Client: The target is flagellar assembly factor FliW from Planococcus.

Target sequence: MKIHTEQFGELELEANRLLTFERGIPGFEEETKFVLLPADPAGDSPFFFLQSTEHAAISFFMADPFVFLPDYEVKLDDALTGQLKLEDPADAIVLVTVTPNKQIGDATANLKAPVVINNKQQLGKQIVLNNPNYQVKHPLFQQAARQV

Starting minibinder: SLKEFEITLEAAERADKIVEEYDGDFSKMLEALPGIEPLIVKDLRRMLKSDNEHFRLIAQFEIRLSLYAYRNGMKSPYFRFKQ

Predicted complex (target, then binder):
Amino acid sequence: MKIHTEQFGELELEANRLLTFERGIPGFEEETKFVLLPADPAGDSPFFFLQSTEHAAISFFMADPFVFLPDYEVKLDDALTGQLKLEDPADAIVLVTVTPNKQIGDATANLKAPVVINNKQQLGKQIVLNNPNYQVKHPLFQQAARQV
Amino acid sequence: SLKEFEITLEAAERADKIVEEYDGDFSKMLEALPGIEPLIVKDLRRMLKSDNEHFRLIAQFEIRLSLYAYRNGMKSPYFRFKQ
Repeated sequence: MKIHTEQFGELELEANRLLTFERGIPGFEEETKFVLLPADPAGDSPFFFLQSTEHAAISFFMADPFVFLPDYEVKLDDALTGQLKLEDPADAIVLVTVTPNKQIGDATANLKAPVVINNKQQLGKQIVLNNPNYQVKHPLFQQAARQV
Repeated sequence: SLKEFEITLEAAERADKIVEEYDGDFSKMLEALPGIEPLIVKDLRRMLKSDNEHFRLIAQFEIRLSLYAYRNGMKSPYFRFKQ
């Protein structure tokens, strides 16, 4: 499939890369069709773009939260696994939106509302976690632990 | 060989200081990165010139981290350096 992006121009991708967010993403409920683009397609980058296939200007900067916060936890309840047709929890991809700032140390991640993707079934959903320790503007980069 | 990229706040702060060495000129910082794939360079330049501040900040974010990684013999979190 060919998609148009404001930031990357025209991309040609295989149709099995298409992700459906049946109810969109909060604030973008009309955007139901996305592709997940790794920042380094050949490498292990923890950064991604969730790109609308329908509107070239709509793209979300994402990160793998477990790289930055190893103790981050997302519980996959029966409702979510049913909605995503998730047969094995190991098939889930968990990403968080990243808001950069003029200084990297001020970048934040939305730990409260991760995006969960079943890439095999090509389904995704943004969910809201009940953990009071997870914030919408959580610092992305952490200080080293005192006892390390 | 290259060592793994540091993801600590200290590494991020050190990456931010590189901007001062280039007088805030991210195009010059991008030119200082050797061996980046031409398509990635094209994408970063497009993002640096975006009318959308969010995309400009993302490109600046990526360039700082990559130049810091290159200088310290680390793998870039975004793209590979030519050896």

Consultant: The structures and outcomes here are all computed predictions, not measurements.

Client: Does the binder mutant I7->F outperform the starting design?

Consultant: Yes, it is predicted to bind better, and it carries forward. In this binder loop, isoleucine touches only target F68. Phenylalanine also reaches target F47, V67, L140 and F141, and its backbone hydrogen-bonds to that of Q142. The larger ring probably fills this hydrophobic patch more fully.

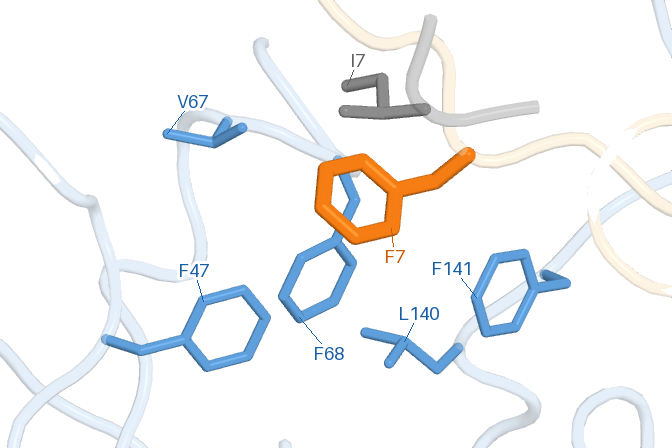
I7->F, with the old side chain gray, the new one orange, and target F47, V67, F68, L140 and F141 blue. These views use one predicted model apiece and draw its polar contacts as dashes; some don't hold up in repeat predictions, and the text doesn't count them.

Client: I'm tempted to drop binder F61->E from the panel. Would I miss a better binder?

Consultant: No, drop it; predicted binding falls sharply. This helix 4 phenylalanine rests against target F47, F61, P100, I104, A107, L140 and F141. The mutant cannot be placed reliably on the target, plausibly because burying a charge among those nonpolar groups is costly.

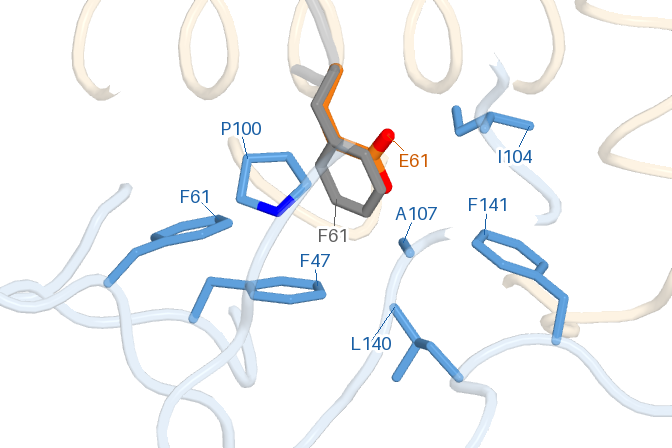
F61->E laid onto the earlier design's pose, with target F47, F61, I104 and F141.

Client: How should Y78->F rank against the best design so far?

Consultant: Far above it in predicted binding, so it is kept. This binder loop residue still meets target F47 and F61 and now touches A39. Losing the hydroxyl may suit these nonpolar neighbours, though the small contact change hardly explains so large a gain.

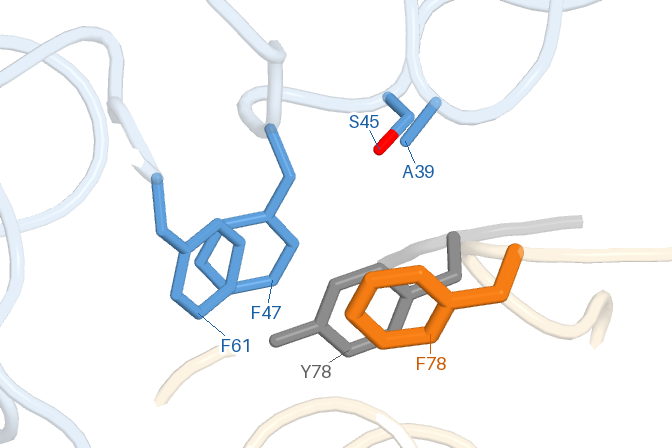
Y78->F with target A39, S45, F47 and F61.

Client: Does L65->M outperform the best design so far?

Consultant: No, it is predicted to underperform. Leucine in helix 4 lies against target I104, and methionine adds target F141. Its flexibility may offset that extra reach, and binder D16 and R46 lose hydrogen bonds to the target backbone.

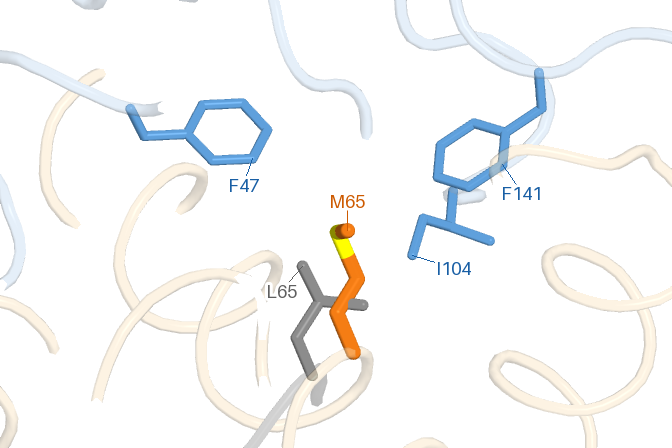
L65->M with target F47, I104 and F141.

Client: Would dropping E62->K mean missing a better binder?

Consultant: No, it is expected to bind about the same, so glutamate stays. Both residues hydrogen-bond from helix 4 to target Q7, and lysine also touches target F49. The sign of the charge seems to matter little.

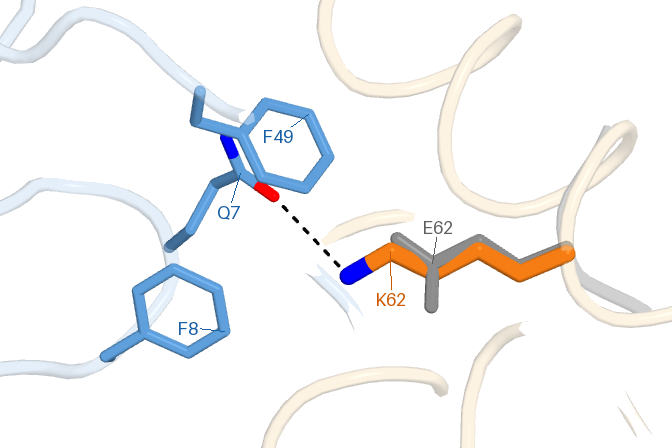
E62->K with target Q7, F8 and F49.

Client: Where does A12->Y rank?

Consultant: Below the best design so far in predicted binding. The helix 1 alanine sits against target I104 and F141. Tyrosine adds target G105, but binder L9 loses its contact with target F141 and its backbone bond to Q142. The bulky ring probably crowds a snug site.

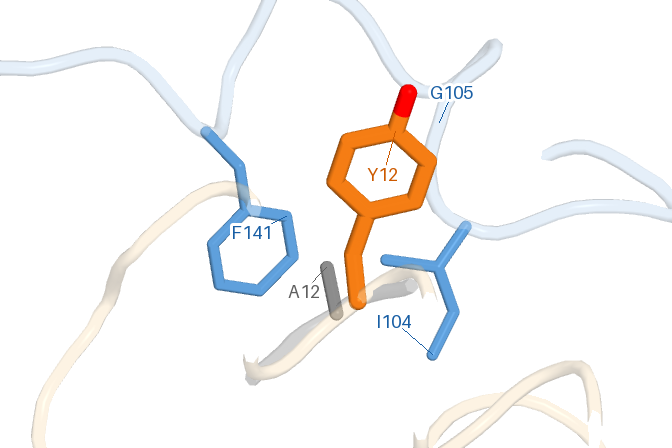
A12->Y with target I104, G105 and F141.

Client: Does N52->F beat the best design so far?

Consultant: No, they are predicted to perform alike. The loop asparagine has no consistent target partner, whereas phenylalanine reaches target E6 and A57. Those contacts may be too peripheral to matter.

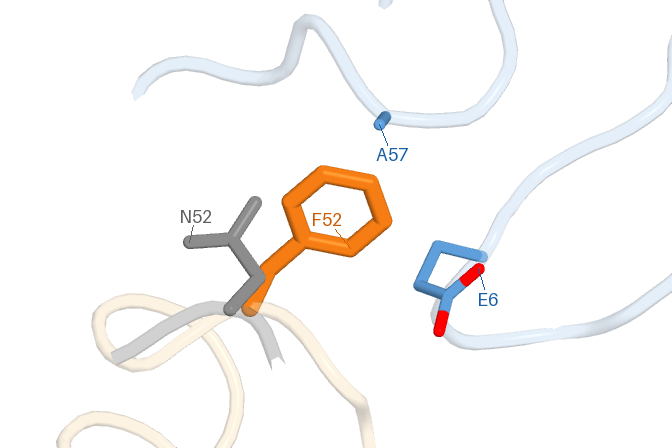
N52->F with target E6 and A57.

Client: Suppose I leave out binder F61->W. Do I lose an improvement?

Consultant: No, modelled binding is about the same. Tryptophan keeps the contacts with target F47, F61, I104 and F141, adds P100 and A107, and hydrogen-bonds to the N101 backbone. The site apparently accepts either aromatic ring, and phenylalanine stays.

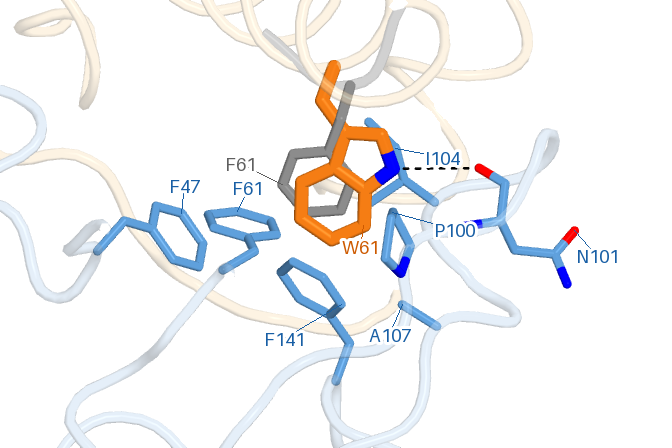
F61->W with target F47, F61, P100, N101, I104, A107 and F141.

Client: How should D16->E be ranked?

Consultant: Level with the best design so far, by prediction. From helix 1, aspartate touches target Q103 and I104 and hydrogen-bonds to the backbone of I104 and G105. The longer glutamate keeps only the contact and bond with I104, which may be enough.

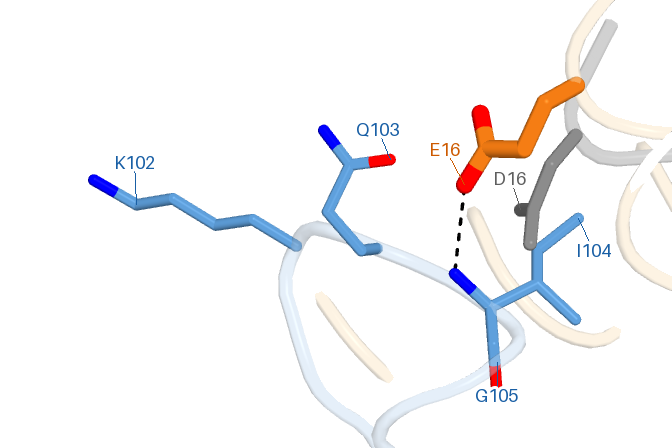
D16->E with target K102, Q103, I104 and G105.

Client: Does R64->L outperform the best design so far?

Consultant: No, it is predicted to bind far worse. The helix 4 arginine lies along target I104 and hydrogen-bonds to the backbone of target K102. Leucine's side chain cannot make that bond and only grazes I104. The binder also shifts, suggesting that arginine helps hold it in position.

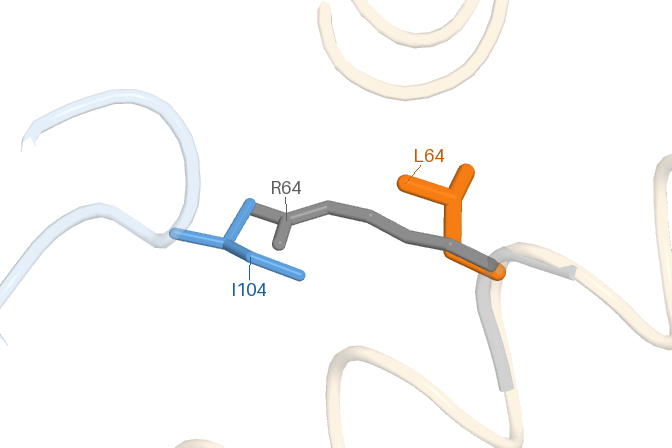
R64->L with target I104, the old binder laid onto the new pose.

Client: I'm inclined to skip L9->F. Would that cost me a better binder?

Consultant: No, computed binding is about the same. The helix 1 leucine touches target F141, Q142 and Q143, while phenylalanine rests only against Q143. Both keep a backbone-to-backbone hydrogen bond with Q142, which may matter more than the side chain.

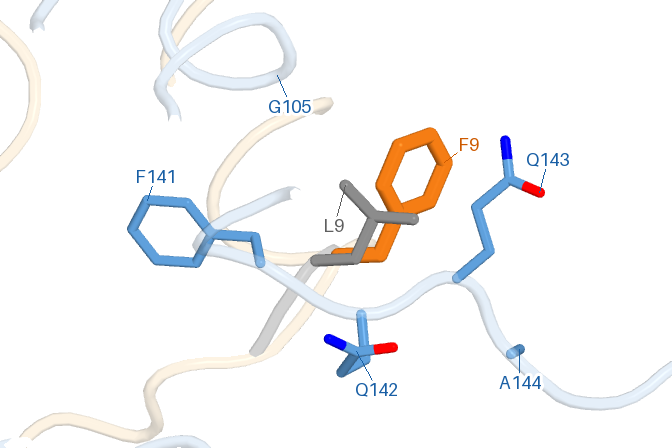
L9->F with target F141, Q142 and Q143.

Client: Where would you place P77->H?

Consultant: Below the best design so far in predicted binding. Histidine preserves this loop's backbone bond to target S45 and its contact with F47, and adds P46. Those local contacts don't explain the decline; proline's rigidity may help shape the loop.

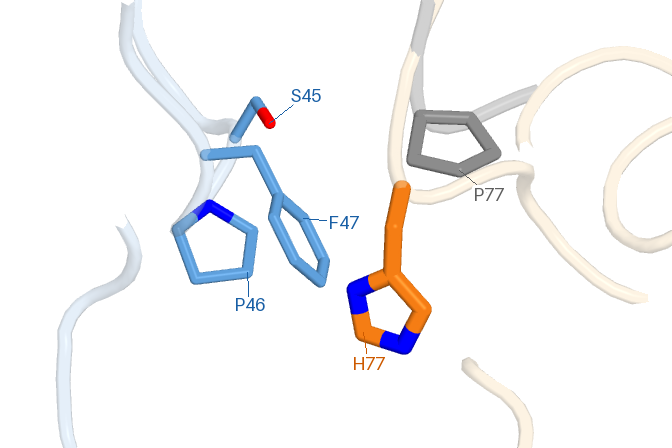
P77->H with target S45, P46 and F47.

Client: Does E62->M do better than the best design so far?

Consultant: Yes, it is predicted to bind better, and it carries forward. This helix 4 position trades its hydrogen bond with target Q7 for contact with target F61. Since lysine makes little difference here, the benefit plausibly comes from setting an uncharged, nonpolar chain against that ring.

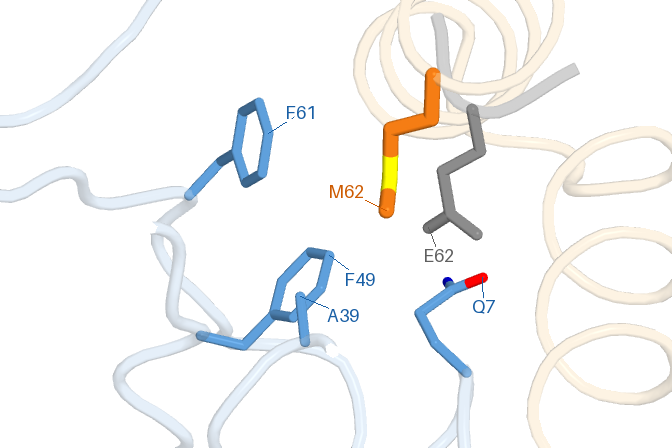
E62->M with target Q7, A39, F49 and F61.

Client: If I drop I40->E, am I missing a better binder?

Consultant: No, drop it; predicted binding declines. The helix 3 isoleucine leans on target D40 and P41, while glutamate finds no lasting contact. Lost packing and repulsion from D40 are both plausible causes.

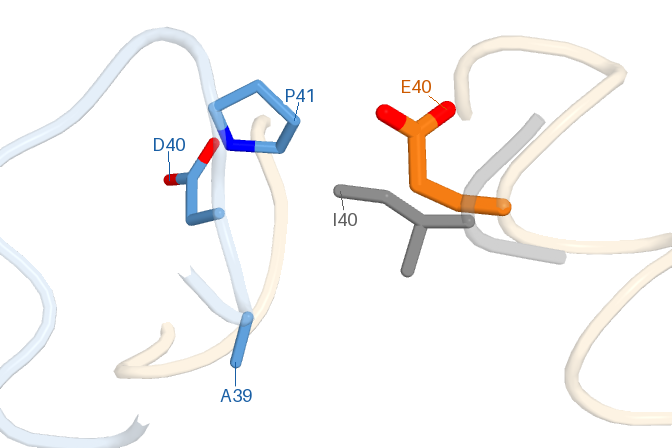
I40->E with target A39, D40 and P41.

Client: How does L9->E rank against the best design so far?

Consultant: Level with it in modelled binding. Glutamate loses target F141 but still touches Q142 and Q143, and the backbone bond to Q142 survives. As with phenylalanine, the main chain seems to do the work here.

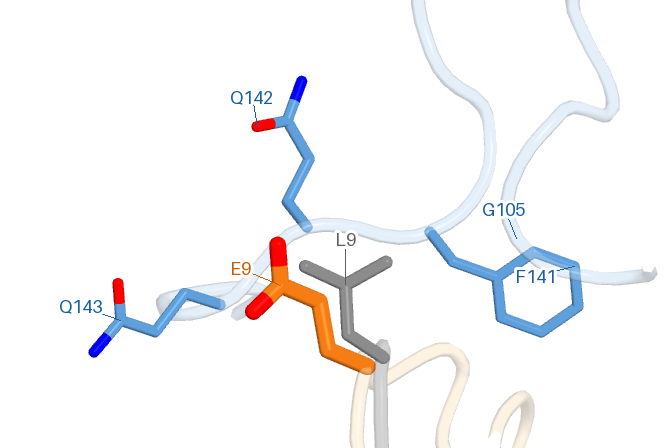
L9->E with target G105, F141, Q142 and Q143.

Client: Does R46->N outperform the best design so far?

Consultant: No, the predictions have them alike. Arginine in helix 3 rests against target Q7, whereas asparagine hydrogen-bonds to the backbone of target E6 and Q7. One way of holding this target loop apparently substitutes for the other.

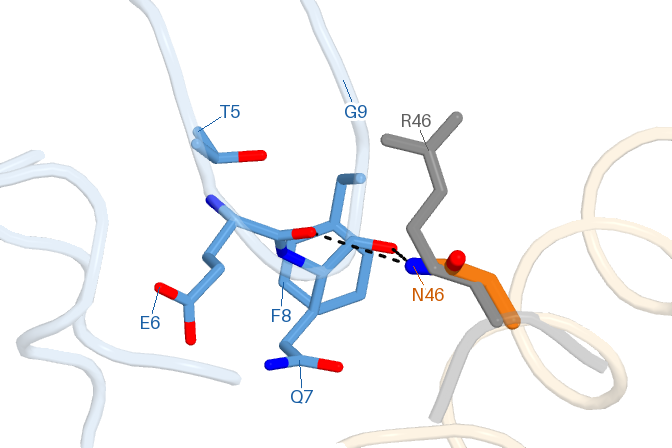
R46->N with target E6, Q7 and F8.

Client: Would leaving H54->L off the panel lose a better binder?

Consultant: No, expected binding is about the same. Histidine in helix 4 only brushes target V98, T99 and P100, and leucine similarly skims T99 and P100. Neither seems engaged enough to matter.

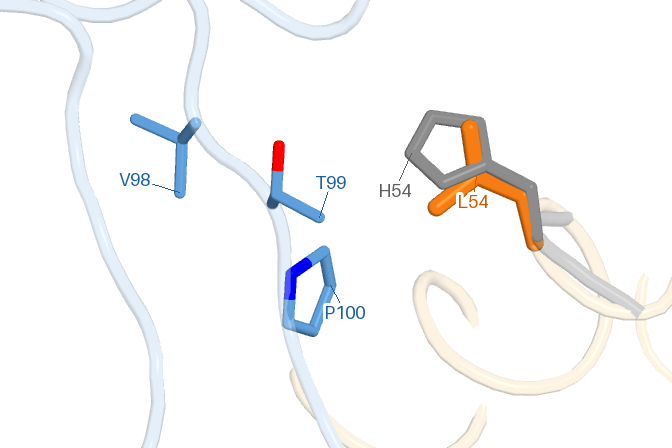
H54->L with target V98, T99 and P100.

Client: Which design is best overall?

Consultant: The one carrying I7->F + E62->M + Y78->F. It is predicted to bind far better than the start, with a confidently modelled interface.

Its sequence: SLKEFEFTLEAAERADKIVEEYDGDFSKMLEALPGIEPLIVKDLRRMLKSDNEHFRLIAQFMIRLSLYAYRNGMKSPFFRFKQ

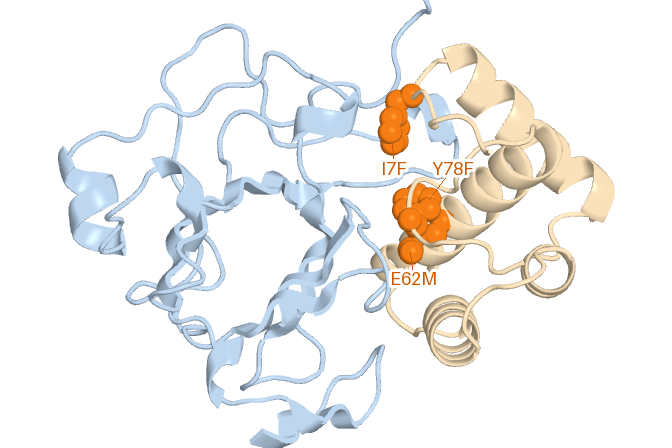
The whole final complex, target pale blue and binder pale orange, with the side chains from I7->F + E62->M + Y78->F as orange spheres.

Client: What does this target want from a binder?

Consultant: The predictions favor nonpolar side chains against the target's hydrophobic surface around F47, F61, F68, I104 and F141. On the binder, that means phenylalanine at 7 and 78, phenylalanine or tryptophan at 61, and methionine at 62. Around that core, they favor a small residue at 12, isoleucine at 40, leucine at 65 and proline at 77.

They also favor keeping binder R64, which bonds to the target backbone. Binder positions 9 and 16 make such bonds too, with varied side chains tolerated at 9 and either acidic residue at 16. The mutations at binder 46, 52 and 54 make little predicted difference.

The predictions argue most strongly against glutamate at binder 61 and leucine at 64, and also against tyrosine at 12, glutamate at 40, methionine at 65 and histidine at 77. Extra contact alone is not enough: the favored side chains appear to match both the chemistry and the space the target offers.